# Recognition of the RstR repressor by a helical minibinder

The target was RstR, a transcriptional repressor from Pseudomonadota. Its site was a mostly helical stretch near the C-terminus, where hydrophobic side chains lay among acidic, basic and neutral polar ones.

Target sequence: MIKERIKELRSSRNLTQEDVANAMKIAKSTYIKYEKGTQSPQLETIEVMAKFYGVDISEFFDEKKPDLDLQLMSKLELINQLEKDEKESIILMIEGLIFRRQNINLSKRLA

Starting binder, 75 residues: MSPLLKFAIDLLKFVRKDKKNSRKHFDRRIRELIRNGGSPETIRQFKKLQRQNKKFDNAQEKAAQKFIDKLERAE

Modelled complex:
């Protein structure tokens, strides 16, 4: 969520809410609303924040992680280079995650 | 550390966390069923799921450790 990104960028740089509000030339109370999520910043406001922090605007939207399918395919190609017993071990680990999830879901239907 | 070894270790950590969370889920639900007078059949089914998880968890942990040990020897 954008409010979490806004807070993380400020906190990671050891800045106070007042520091950022002053740099953006807005009221501290308005900035606090952005971090709480009670008011959403306009795109222009996000652009000012991005310029201030020296980051790309995509940092605020958290949807710019690499495509999950491409990441998955990259990992599968790496796994494909493994020996058969190594591949079987990884497959078993993945099957266990799915198996436990299915049993949790089944338990919800039984109760 | 090689990318492959790092991947194996991270996956094992995630698997262990998932096992712990799943165990807590079934322990809690079984206690609630017993306390609230749940049917004996429902309690037996939850315990069956828990036993299935435990058997699979043991096999999975053994395979994962063997895999990591093999990668570590190659490094």
């Amino acid at each position: 969520m954008i409010k979490e990104r806004i807070k993380e960028l400020r906190s990671s740089r050891n800045l106070t809410q007042e520091d950022v509000a002053n740099a953006m030339k807005i009221a501290k109370s308005t900035y606090i609303k952005y971090e709480k999520g009670t008011q959403s910043p306009q795109l222009e406001t996000i652009e000012v924040m991005a310029k201030f922090y020296g980051v790309d605007i995509s940092e605020f939207f958290d949807e710019k992680k690499p495509d999950l399918d491409l990441q998955l395919m990259s990992k599968l190609e790496l796994i494909n280079q493994l020996e058969k017993d190594e591949k079987e071990s990884i497959i078993l680990m993945i099957e266990g995650l799915i198996f436990r999830r299915q049993n949790i879901n089944l338990s919800k239907r039984l109760a | 550390m090689s990318p492959l070894l790092k991947f194996a270790i991270d996956l094992l950590k995630f698997v262990r966390k998932d096992k712990k969370n799943s165990r807590k889920h079934f322990d809690r639900r079984i206690r609630e069923l017993i306390r609230n007078g749940g049917s004996p059949e429902t309690i037996r089914q939850f315990k069956k799921l828990q036993r299935q998880n435990k058997k699979f968890d043991n096999a999975q942990e053994k395979a994962a450790q063997k895999f990591i040990d093999k990668l570590e020897r190659a490094e």

The binder laid two helices along the site. The first met target Ile79, Met93, Leu97 and Ile104, while the second ran back from target Leu110 to the acidic Glu83, Asp85 and Glu86. Both reached target Arg100. Below, every residue numbered 75 or higher is the target's, and all replacements are in the binder. Structures and effects on binding alike were computational judgments of a predicted interface, not measurements.

## Step 1. Asp18 to Ser and Asp57 to Ser

Replacing both Asp18 and Asp57 with Ser was predicted to destabilize the complex greatly. The aspartates, one on each helix, had formed salt bridges with target Arg100, and Asp18 also lay against Leu97. The variant could not be placed reliably, perhaps because short, neutral serines left the arginine without a countercharge. The starting design remained the current lead.

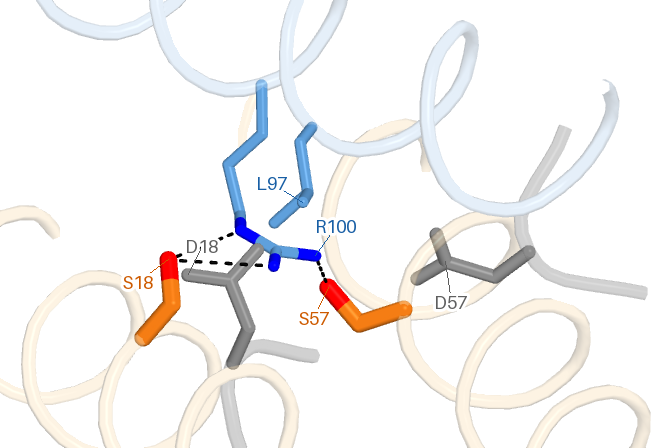
Asp18 to Ser and Asp57 to Ser, with old side chains in gray, new ones in orange, and target Leu97 and Arg100 in blue. In every panel, a dashed line is a polar contact in that particular model; the text counts only contacts that most of the models share.

## Step 2. Asp18 to Glu and Lys19 to Gln

With Asp18 changed to Glu and Lys19 to Gln, predicted binding was reduced, and neither replacement was kept. Both original residues had engaged target Arg100, the aspartate by charge and the lysine by packing. No dependable arrangement emerged for the variant. Glutamate preserves the charge but may have been too long here, although its effect could not be separated from that of Gln19.

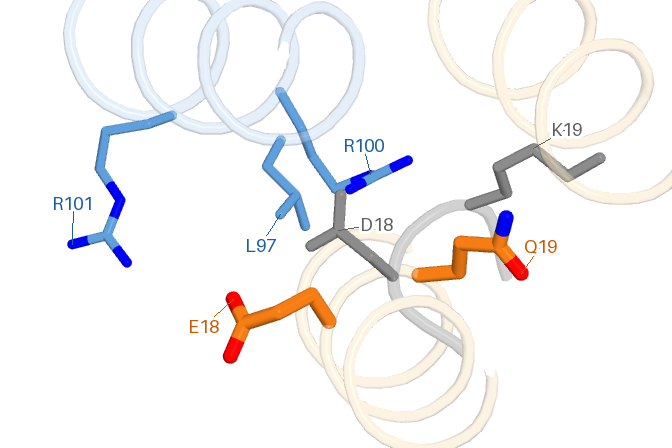
Asp18 to Glu and Lys19 to Gln, beside target Leu97, Arg100 and Arg101.

## Step 3. Phe14 to Thr, Lys19 to Ile and Gln60 to Asn

The combination of Phe14 to Thr, Lys19 to Ile and Gln60 to Asn ranked better and became the current lead. Thr14 only grazed target Leu97, where the ring had rested, and Ile19 took over the packing against Arg100. Asn60 kept hydrogen bonds to Arg100 and the Leu92 backbone but gave up glutamine's other contacts with Leu92 and Met93. Binder Phe56 also withdrew from Leu92, Glu95 and Gly96.

These losses did not explain the gain. Removing a positive charge beside the arginine may have contributed, but no replacement was tested alone.

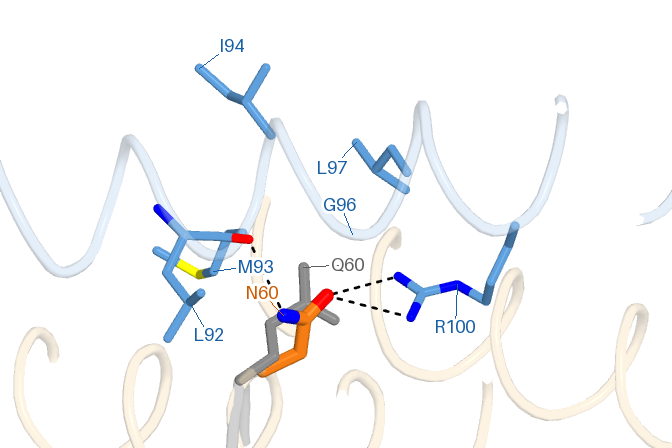
Gln60 to Asn, with target residues including Leu92, Met93 and Arg100.

## Step 4. Phe7 to Leu and Phe67 to Leu

Predicted binding improved when Phe7 and Phe67 both became Leu, and the pair was carried forward. Leu7 still lay against target Ile79, while Leu67 retained Glu86 and Ile90 but no longer reached Leu82. Binder Pro3 gained a contact with Leu78. The smaller hydrophobic side chains may together have let this end of the binder settle more comfortably.

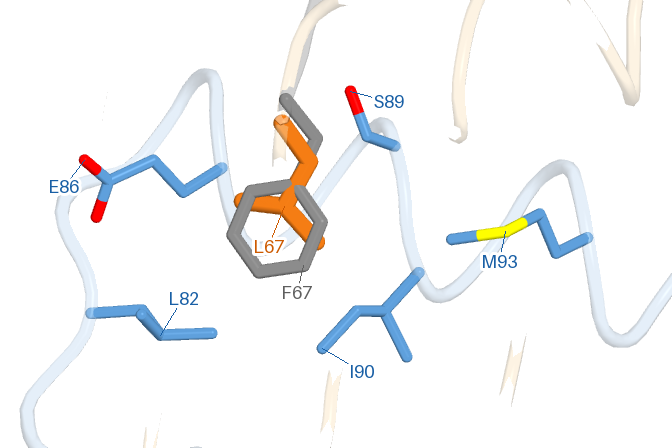
Phe67 to Leu, among target Leu82, Glu86, Ser89, Ile90 and Met93.

## Step 5. Asp18 to Asn and Phe46 to Leu

Changing Asp18 to Asn and Phe46 to Leu left predicted binding essentially unchanged, so the current lead stood. Asn18 stayed against target Leu97 and offered Arg100 a hydrogen bond in place of the salt bridge. Leu46 kept Ser107 and Leu110 but lost Ala111. With Asp57 still present, a neutral residue of aspartate's size appeared sufficient at position 18.

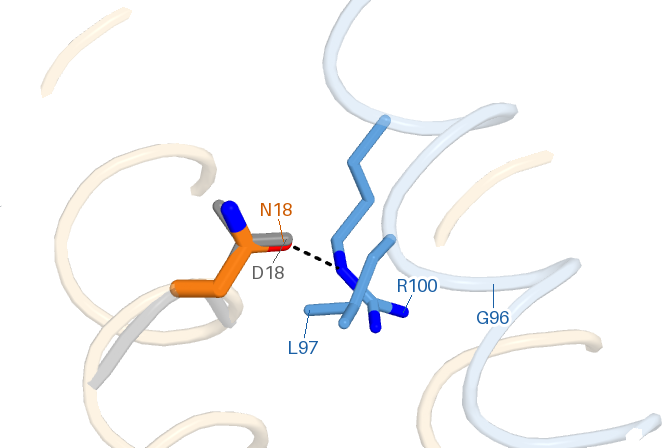
Asp18 to Asn near target Gly96, Leu97 and Arg100, with the old binder overlaid on the new pose.

## Step 6. Asp18 to Asn, Gln52 to Ile and Asp57 to Glu

A variant carrying Asp18 to Asn, Gln52 to Ile and Asp57 to Glu ranked far worse and was dropped. In the current lead, Gln52 lay against target Phe99 and both aspartates paired with Arg100; the new contacts were too uncertain to read. Since Asn18 had just been tolerated, suspicion fell on branched Ile52, the longer Glu57, or the alteration of both acids at once.

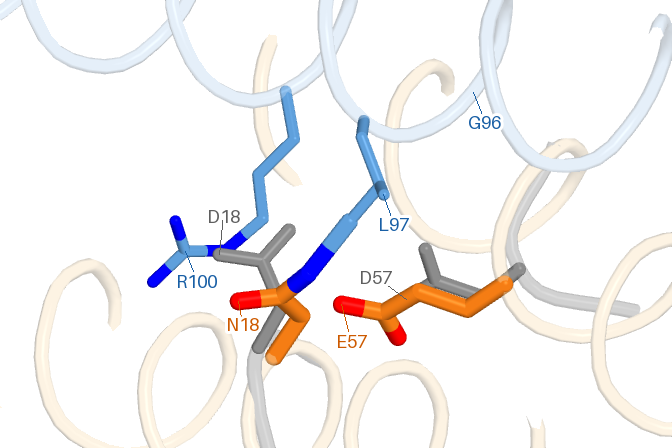
Asp18 to Asn and Asp57 to Glu, with target Gly96, Leu97 and Arg100.

## Step 7. Ala64 to Gly

The single replacement of Ala64 by Gly was predicted to stabilize the complex and joined the current lead. Alanine's methyl group had pressed against target Met93, which glycine hardly reached, and binder Leu67 now gained a contact with Ser89. Glycine usually costs a helix some stability, so the benefit plausibly came from making room for a closer fit nearby.

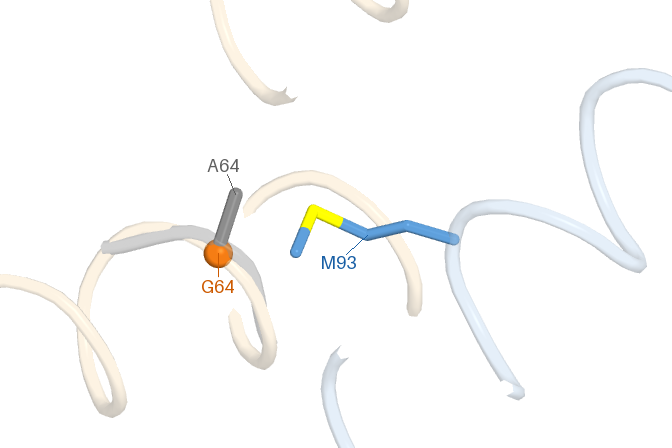
Ala64 to Gly, opposite target Met93.

## Step 8. Leu7 to Phe, Phe46 to Ile and Asn60 to Glu

Together, Leu7 to Phe, Phe46 to Ile and Asn60 to Glu ranked about level with the current lead and were not adopted. Phe7 added target Ile90 to its contacts, while Ile46 lost Ala111. Glu60 traded asparagine's hydrogen bonds for a salt bridge with Arg100 and packing against Met93 and Gly96. Binder Leu12, His25 and Arg29 also gained contacts. The cost of burying a carboxylate may have offset these additions.

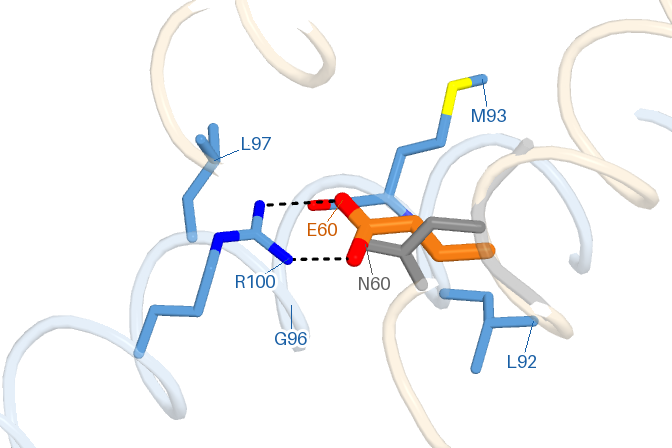
Asn60 to Glu, with target Leu92, Met93, Gly96, Leu97 and Arg100.

## Step 9. Asp18 to Trp, Gln52 to Ile and Asp57 to Glu

The set of Asp18 to Trp, Gln52 to Ile and Asp57 to Glu was expected to hurt binding severely and was discarded. It altered both salt-bridge partners of target Arg100 and a neighbor of Phe99, and yielded no trustworthy structure. Tryptophan may have crowded the site, but Ile52 and Glu57 had fared similarly alongside Asn18, so the large ring could not be singled out.

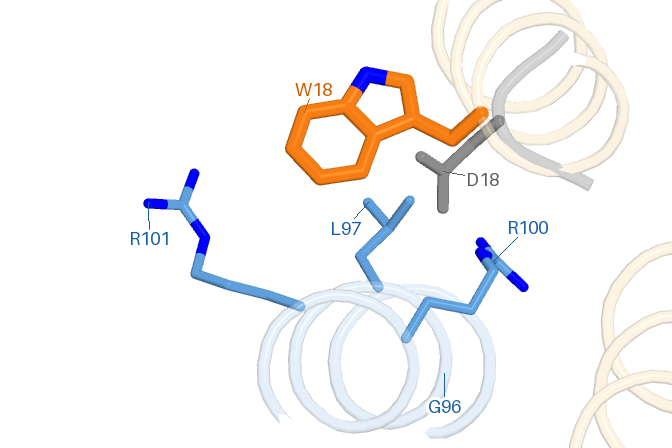
Asp18 to Trp, beside target Gly96, Leu97, Arg100 and Arg101.

## Step 10. Pro3 to Gln and Leu11 to Asn

Replacing Pro3 with Gln and Leu11 with Asn sharply reduced predicted binding, leaving the current lead in place. Pro3 had touched target Leu78, and Leu11 had covered Ile90 and Met93. The variant's position was uncertain. A likely cause was the polar amide of Asn11, which would shed water to face an oily surface, though Gln3 may have shared the blame.

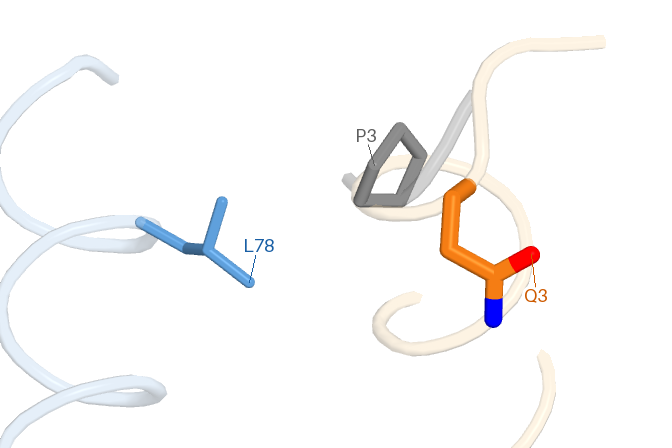
Pro3 to Gln near target Leu78, with the variant overlaid on the earlier design's pose.

## Step 11. Asn53 to Thr and Ala59 to Leu

The replacements Asn53 to Thr and Ala59 to Leu were expected to help binding, and both entered the current lead. Thr53 preserved the hydrogen bond to target Asn103 and added packing against that residue and Arg100. Leu59 rested on Leu92, which alanine had scarcely reached. Binder Ala63 also met Leu92, while Gln45 lost Leu110. The pair seemed to add nonpolar coverage without sacrificing the polar contact.

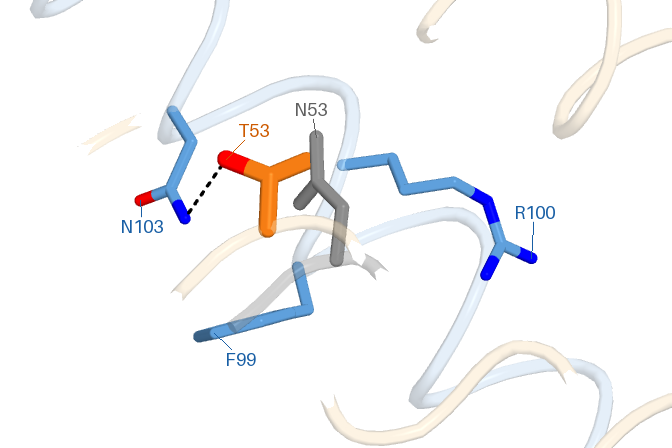
Asn53 to Thr, with target Phe99, Arg100 and Asn103.

## Step 12. Leu4 to Gln, Lys55 to Asp and Lys62 to Ala

Changing Leu4 to Gln, Lys55 to Asp and Lys62 to Ala made no clear difference to predicted binding, and none was retained. Gln4 kept target Leu78 and Leu82 and added a hydrogen bond to Gln81. Positions 55 and 62 made no lasting contact before or after. Among other shifts, binder Phe56 gained Leu92 as Leu59 lost it, suggesting an even exchange.

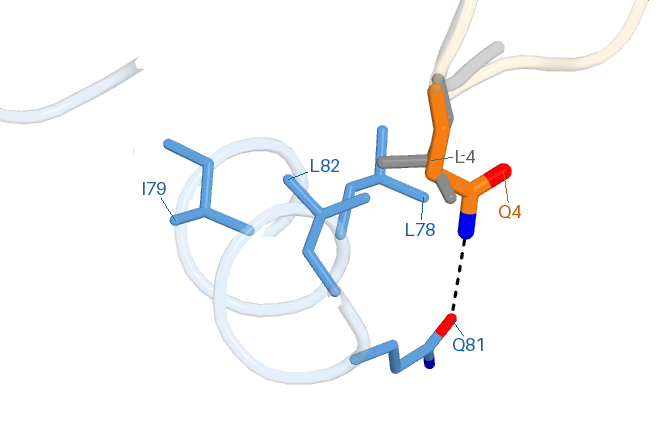
Leu4 to Gln, with target Leu78, Ile79, Gln81 and Leu82.

## Step 13. Leu4 to Gln and Asn21 to Gly

Paired with Asn21 to Gly, Leu4 to Gln ranked about the same as the current lead, which was kept. Neither residue at position 21 engaged the target steadily. Gln4 again preserved leucine's packing and bonded to target Gln81, while binder Leu59 again lost Leu92. A hydrogen bond at this edge of the site may be worth little because water competes for it.

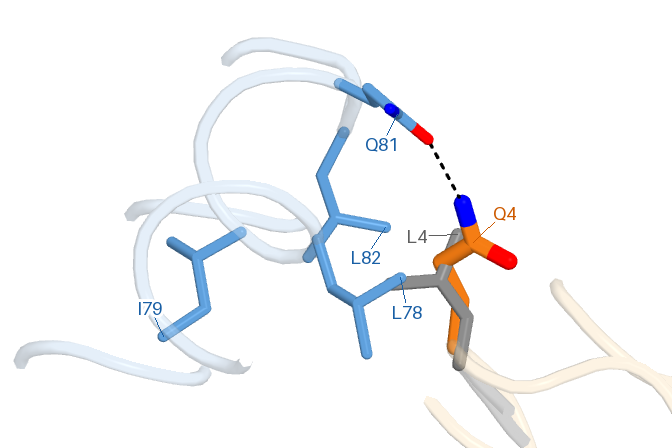
Leu4 to Gln, facing target Leu78, Ile79, Gln81 and Leu82.

## Step 14. Leu4 to Ile and Phe26 to Glu

The pairing of Leu4 to Ile with Phe26 to Glu was predicted to destabilize the complex and was set aside. Ile4 kept leucine's contacts and added target Ile79. Glu26, however, lost the ring's hold on Ile104 and Ser107, and binder Phe46 and Leu49 shed contacts nearby. This pattern pointed to position 26, where a charged side chain probably loosened a hydrophobic cluster.

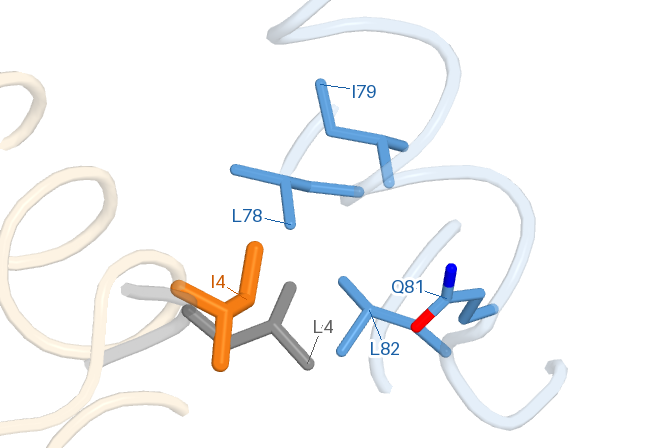
Leu4 to Ile, with target Leu78, Ile79, Gln81 and Leu82.

## Step 15. Leu4 to Gln, Asp18 to Ser and Arg29 to Lys

After Leu4 to Gln, Asp18 to Ser and Arg29 to Lys, predicted binding was about unchanged, and the current lead stayed. Gln4 bonded to target Gln81 but lost Leu78, and Lys29 merely brushed Ala111. Ser18 gave up Leu97 and the salt bridge, yet touched Arg100 and hydrogen-bonded to it. The contrast with step 1 suggested that serine was acceptable while Asp57 supplied the charge, although the binder had also changed elsewhere.

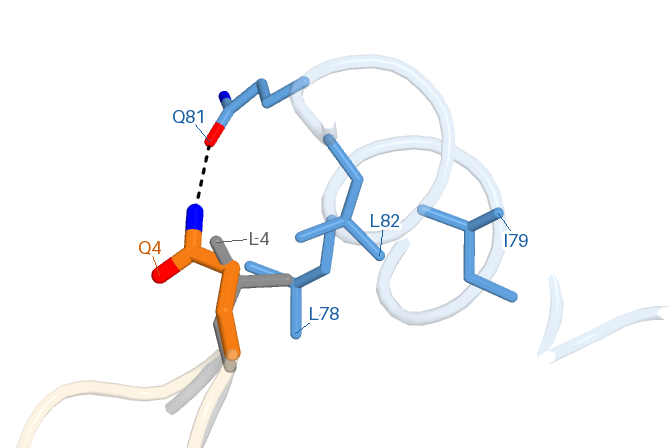
Leu4 to Gln, beside target Leu78, Ile79, Gln81 and Leu82.

## Step 16. Arg29 to Lys and Asn36 to Arg

Replacing Arg29 with Lys and Asn36 with Arg was expected neither to help nor to hurt, and the pair was not kept. Lysine, like arginine, only skimmed target Ser107 and Ala111, and position 36 found no consistent partner with either side chain. Both positions appeared peripheral.

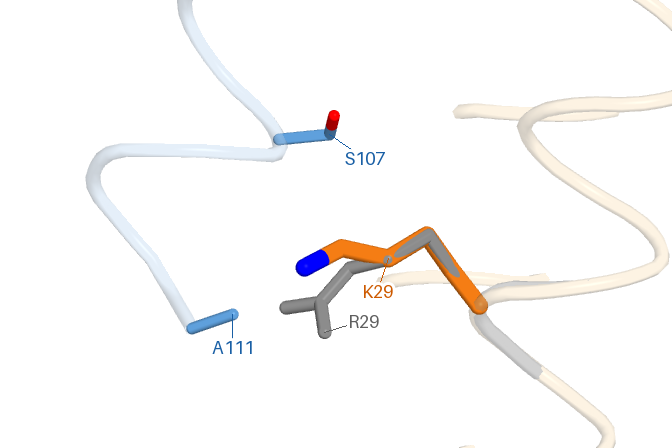
Arg29 to Lys near target Ser107 and Ala111, with the old binder overlaid on the new pose.

## The final design and what the predictions favored

The best design came from step 11 and ranked far better than the start, with a confidently predicted interface. It carried Thr14, Ile19 and Asn60 from step 3, Leu7 and Leu67 from step 4, Gly64 from step 7, and Thr53 and Leu59 from step 11.

Final binder: MSPLLKLAIDLLKTVRKDIKNSRKHFDRRIRELIRNGGSPETIRQFKKLQRQTKKFDNLNEKAGQKLIDKLERAE

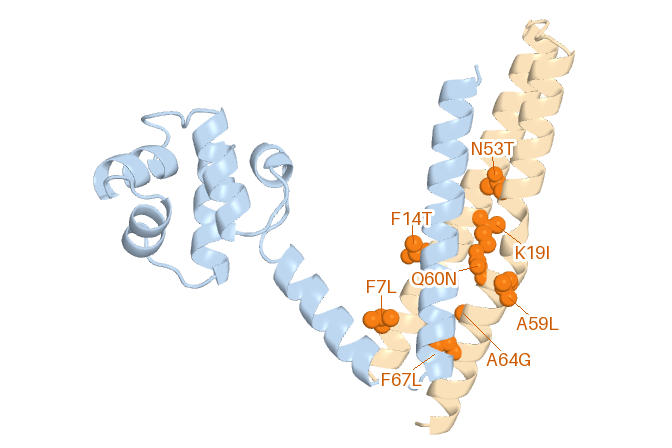
The final complex, with the target in pale blue, the binder in pale orange, and side chains that differ from the start as orange spheres.

The predictions favored compact polar residues around target Arg100, supplied by binder Asp18, Asp57 and Asn60, with Ile19 alongside. Position 18 accepted Asn or Ser when Asp57 remained. Every variant that altered Asp57 ranked far worse, though each also altered position 18.

On either side, the predictions favored hydrophobic cover: Leu11 over target Ile90 and Met93, Phe26 against Ile104, and Leu59 against Leu92. Leucine sufficed at positions 7 and 67, glycine was preferred to alanine at 64, and Thr53 combined packing with a hydrogen bond to Asn103. Binder Lys70 paired with the target's acidic patch, but its importance went untested.

The computed results argued against removing both acids beside Arg100 and, less directly, against lengthening them or placing polar residues at 11 and 26. Variants with an extra hydrogen bond at position 4 or altered peripheral charges brought no predicted gain.